Student: The target is a YbhB/YbcL family Raf kinase inhibitor-like protein from Halobacteria.

Its sequence is: MVAAALAGCTGDGDGDTPTSTPISDNSTLGDTTPMGDLRLTSPAFEDGEAIPRKYGHDAQNINPPLSIEKAPPETQSLTLIMDDPDAVDPAGKVWLHWIVWNIPPARTDIPEAWKPTEAIEGTNDFGNRDYDGPAPPDDRHTYRFKLYALDTTLGLPRTANKRTVEKAMQGKRLAQTVLKGTYAP

The starting minibinder is: DEEEILDPMAYYFTDVGRHLLEKAKKKGLTKKDRKHLKKAYEFLKEMKKEGKVKISDEELEKIKEVL

Tutor: Every structure we discuss, and every gain, loss or tie, is computed rather than measured.

Student: With the starting binder as the reference, what do Tyr12Phe and Val16Ile do together?

Tutor: They are predicted to diminish binding. Both sit in the binder's first helix. Phe12 keeps tyrosine's contacts with target Ala91, Trp95 and Pro137 and adds Ala87, while Ile16 keeps valine's contacts with target Pro90 and Ala91 and adds Pro137. However, binder Pro8 loses its packing against target His57.

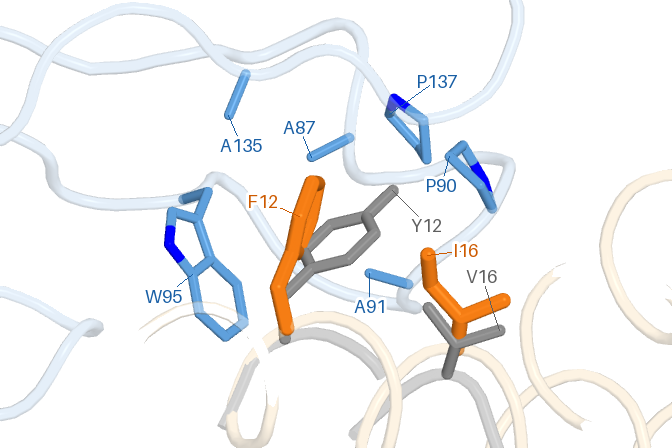
Tyr12Phe and Val16Ile near target Pro90, Trp95 and Pro137, with old side chains gray, new ones orange and target residues blue. Dashes in these pictures mark polar contacts in a single prediction; a bond that most other predictions lack is treated as absent in the text.

Student: What about Tyr12Phe alone?

Tutor: Predicted affinity decreases. The ring still lies against target Ala91, Trp95 and Pro137, but binder Pro8 again loses target His57. Removing the hydroxyl may shift how this particular binder sits, though the ring's own contacts don't explain the drop.

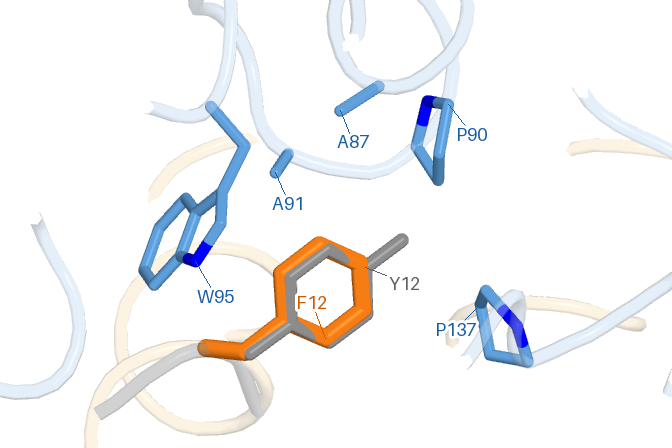
Tyr12Phe beside target Ala91, Trp95 and Pro137.

Student: How does Phe13Tyr with Asp15Ala fare?

Tutor: This mutant is predicted to boost binding and becomes the reference. In the first helix, either ring at position 13 rests on target Pro137. Ala15 gives up aspartate's salt bridge to target Lys93 but stays against Trp95. A small nonpolar group may suit that tryptophan better than a charge, although neither mutation can be credited alone.

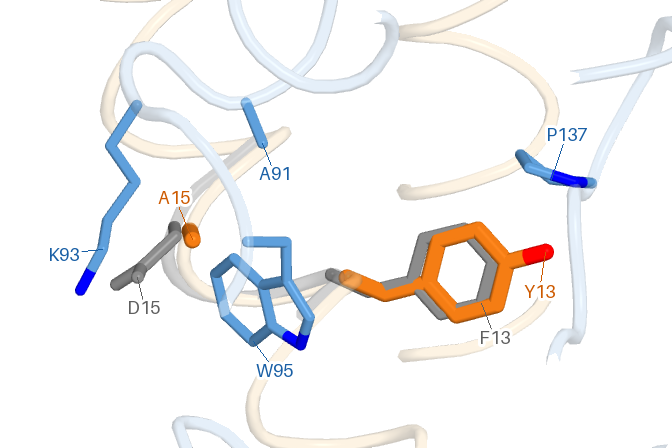
Phe13Tyr and Asp15Ala with target Lys93, Trp95 and Pro137.

Student: And Ala15Tyr with Lys32Asn?

Tutor: Predicted binding is much weaker. Tyr15 spreads beyond target Trp95 to Ala91 and Lys93. In the binder's second helix, Lys32 forms a salt bridge with target Asp139, whereas Asn32 only grazes Asp89. The cost could come from bulk at 15, the lost charge pair, or both.

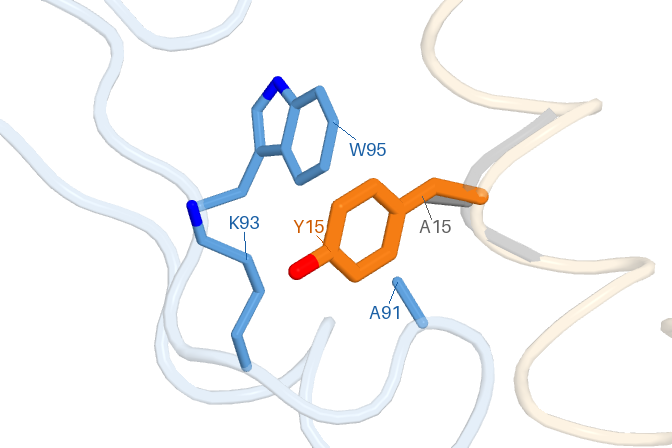
Ala15Tyr beside target Ala91, Lys93 and Trp95.

Student: What happens with His19Arg and Lys39Ile?

Tutor: The calculation strongly disfavors them. In the reference, first-helix His19 hydrogen-bonds to the target backbone at Asp89 and touches Ala91 and Gly92. Second-helix Lys39 lies against target Pro137 and hydrogen-bonds to its backbone. Isoleucine's side chain cannot make that bond, and arginine reaches farther than histidine, but the mutant cannot be placed reliably, so the cause is uncertain.

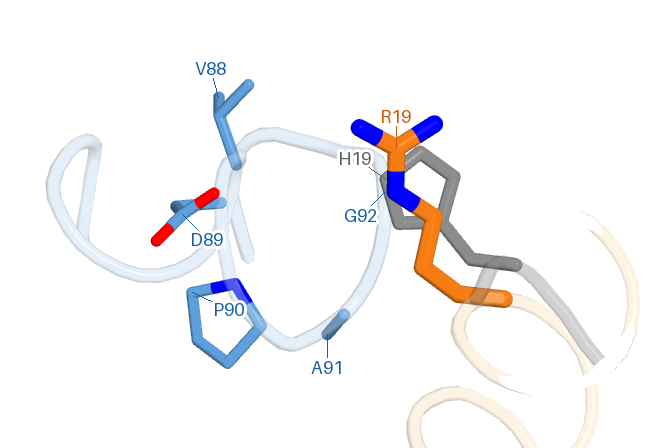
His19Arg with target Asp89, Ala91 and Gly92.

Student: What do Tyr11Phe and Ala15Leu do?

Tutor: They are predicted to destabilize the complex severely. In the reference's first helix, Tyr11 touches target Phe126 and Ala15 touches target Trp95. Leucine might crowd the tryptophan, or position 11 might need a polar tip, but there is no dependable arrangement in which to check either idea.

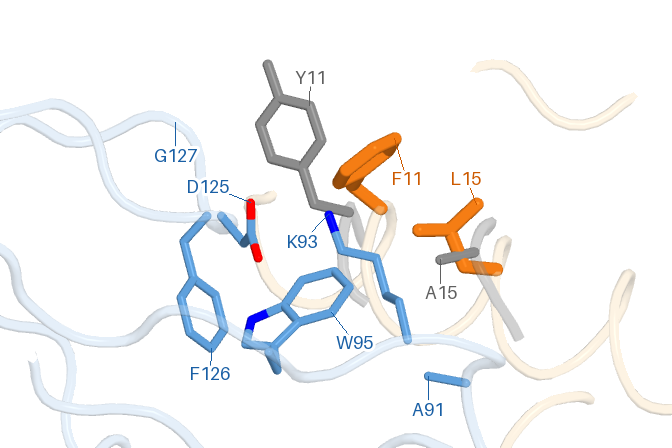
Tyr11Phe and Ala15Leu with target Trp95 and Phe126.

Student: How about His36Lys?

Tutor: Predicted affinity decreases. His36, in the binder's second helix, touches target Pro90 and Asp138 and hydrogen-bonds to the latter. Lysine touches both too, trading the hydrogen bond for salt bridges with target Asp89 and Asp138. Perhaps these fail to repay the cost of restraining a flexible side chain and stripping water from the charges.

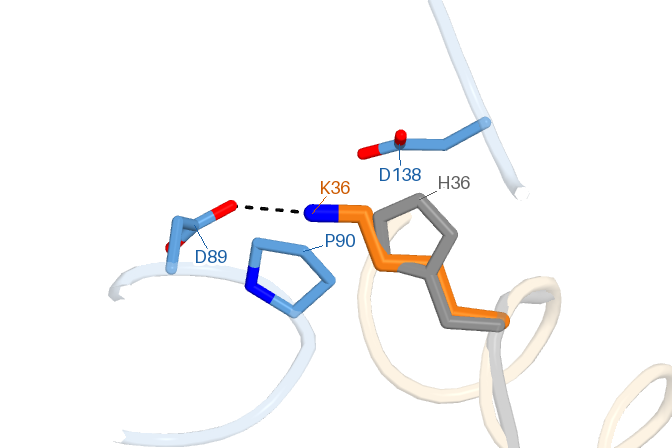
His36Lys near target Asp89, Pro90 and Asp138, with the old binder laid onto the new pose.

Student: And Phe at 13 again, through Tyr13Phe, together with Lys23Arg?

Tutor: Predicted binding is about the same, so the reference stays. Either ring at 13 meets target Pro137. Further along the first helix, Lys23 has no consistent partner, while Arg23 forms a salt bridge with target Asp89 and a hydrogen bond to its backbone. These extra contacts bring no evident net benefit.

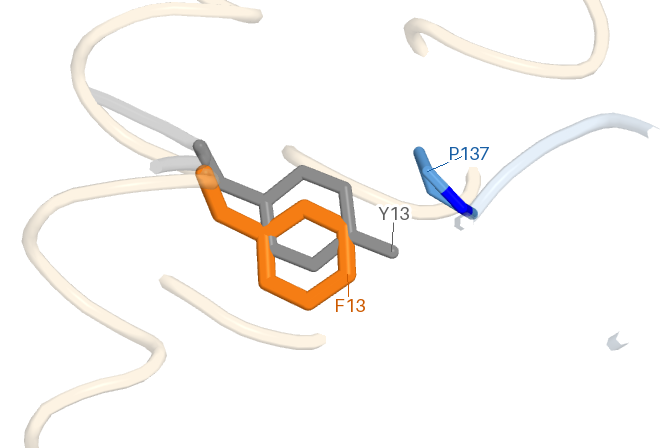
Tyr13Phe beside target Pro137.

Student: What comes of Val16Ile with His36Asn?

Tutor: Predicted affinity increases, making this the new reference. Ile16, one carbon larger than valine, reaches target Pro137 as well as Pro90 and Ala91. Asn36 leaves target Pro90 but keeps the hydrogen bond to Asp138. Meanwhile, binder Tyr12 exchanges target Ala91 for Phe126 and Ala135, and binder His19 gains target Pro90. Fuller nonpolar packing and a compact polar group may seat the helices better, but their contributions aren't separated.

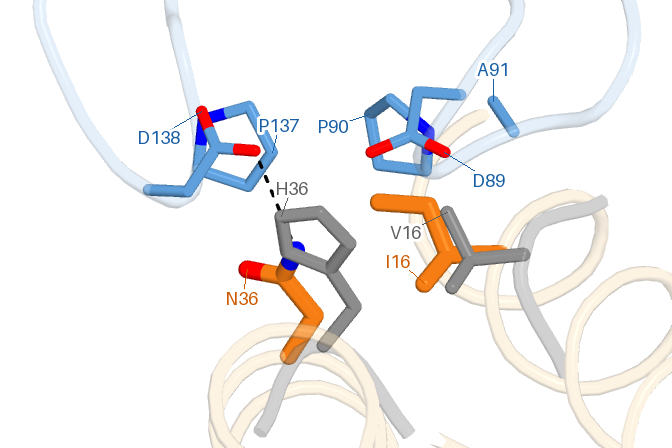
Val16Ile and His36Asn with target Pro90, Pro137 and Asp138.

Student: What does Tyr11Arg do?

Tutor: It is predicted to stabilize the complex and is carried forward into the reference. Arginine keeps tyrosine's contact with target Phe126 and extends to Gly127. Its long chain plausibly follows that loop while its charged tip stays hydrated. Here the gain belongs to a single mutation.

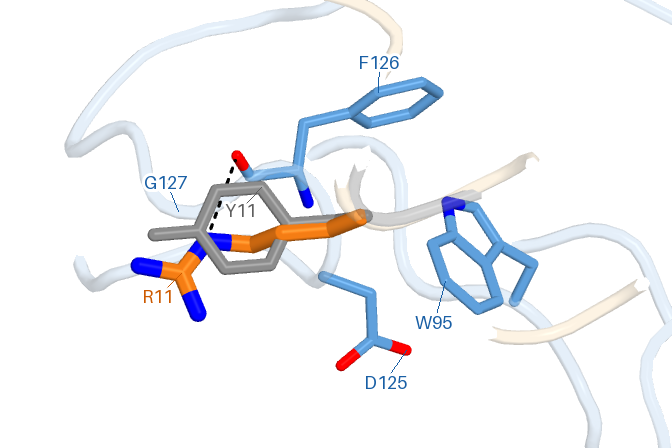
Tyr11Arg beside target Phe126 and Gly127.

Student: And His19Asn?

Tutor: Predicted affinity is essentially unchanged, and His19 stays. Asparagine preserves the hydrogen bond to the target's Asp89 backbone and the contacts with Ala91 and Gly92, while a backbone hydrogen bond replaces the packing at Pro90. This suggests that either compact polar side chain can serve this loop.

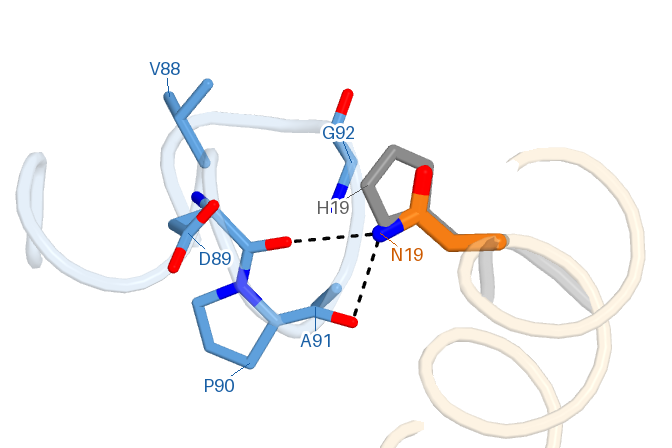
His19Asn with target Asp89, Pro90, Ala91 and Gly92.

Student: How does Tyr12Phe with Glu65Ala compare?

Tutor: The calculation has no clear preference, so neither mutation is kept. Phe12 retains target Trp95, Phe126 and Pro137, swapping Ala135 for Ala91. Position 65, in the binder's third helix, makes no lasting contact with the target as either residue.

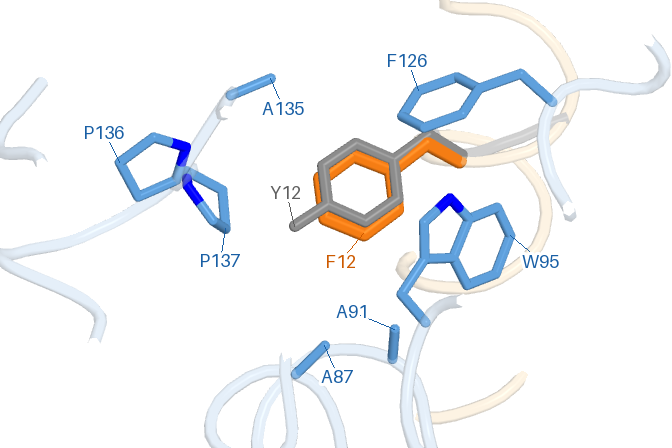
Tyr12Phe among target Ala91, Trp95, Phe126 and Pro137.

Student: What if Tyr12Phe comes with Ala15Thr?

Tutor: Predicted binding is level with the reference, which stands. Phe12 holds target Trp95 and Pro137 but loses Phe126 and Ala135. Thr15 touches target Ala91 in addition to Trp95, so modest growth there appears tolerable.

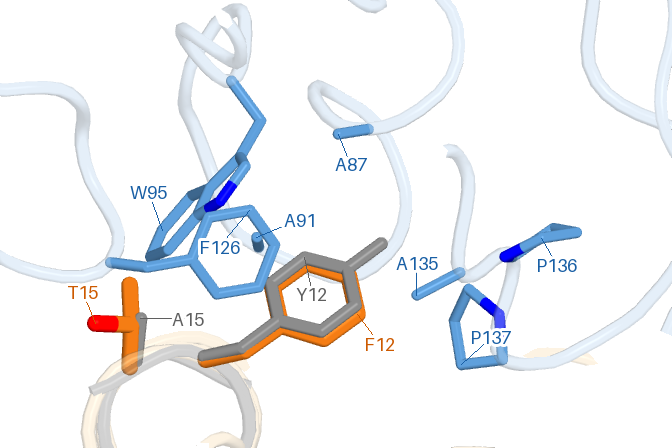
Tyr12Phe and Ala15Thr near target Ala91, Trp95 and Pro137.

Student: What do Pro8Asn and Asp33Leu do?

Tutor: They are predicted to diminish binding greatly, and the mutant's placement is unreliable. In the reference, loop residue Pro8 only brushes target His57 and Phe126, and second-helix Asp33 sits near the like-charged target Asp89. Those contacts don't explain the loss; proline's rigidity or aspartate's polarity may support the binder's shape.

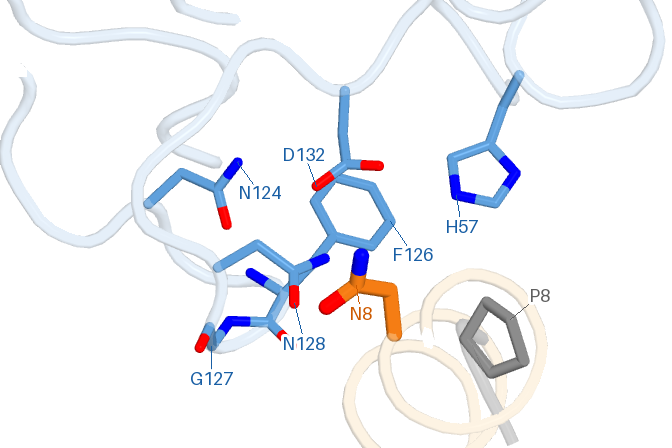
Pro8Asn near target His57 and Phe126, with the mutant laid onto the earlier design's pose.

Student: And Tyr12Phe alone on this reference?

Tutor: It leaves predicted affinity about where it is, and Tyr12 remains. Phenylalanine keeps target Trp95 and Pro137, gains Ala91, and loses Phe126 and Ala135. The same mutation is disfavored in the starting binder, so the hydroxyl's value seems to depend on the surrounding sequence.

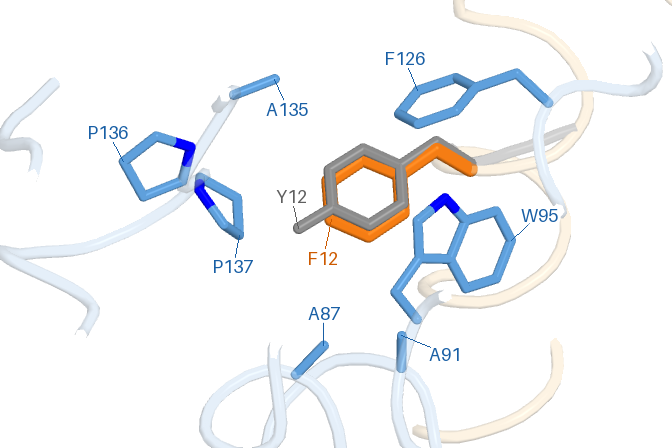
Tyr12Phe with target Ala91, Trp95, Phe126 and Pro137.

Student: Which design comes out best overall?

Tutor: The one carrying Tyr11Arg, Phe13Tyr, Asp15Ala, Val16Ile and His36Asn, whose predicted binding is far stronger than the starting binder's.

Its sequence is: DEEEILDPMARYYTAIGRHLLEKAKKKGLTKKDRKNLKKAYEFLKEMKKEGKVKISDEELEKIKEVL

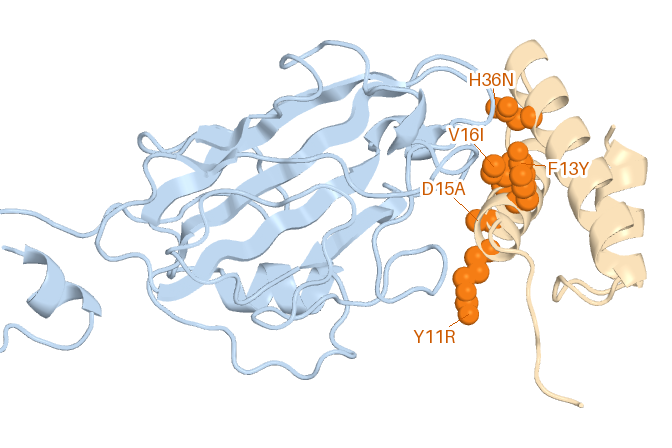
The final complex, with the target pale blue, the binder pale orange and the side chains that differ from the start as orange spheres.

Student: What does this target want from a binder?

Tutor: The predictions favor a largely nonpolar helix face: Met9 against target His57, Phe126 and Ala135, an aromatic ring at 12 against Trp95 and Pro137, a small residue at 15 beside Trp95, and isoleucine at 16 against Pro90 and Pro137. Around it, they favor arginine at 11 along target Phe126 and Gly127, histidine or asparagine at 19 for the Asp89 backbone, and asparagine at 36 for Asp138. Binder Lys23 and Lys32 pair with target aspartates, and binder Lys39 hydrogen-bonds to the target's Pro137 backbone.

The predictions disfavor lysine at 36. Bulk at 15, arginine at 19, phenylalanine at 11 and replacing binder Pro8, Lys32, Asp33 or Lys39 also call for caution, though those warnings all rest on paired mutations.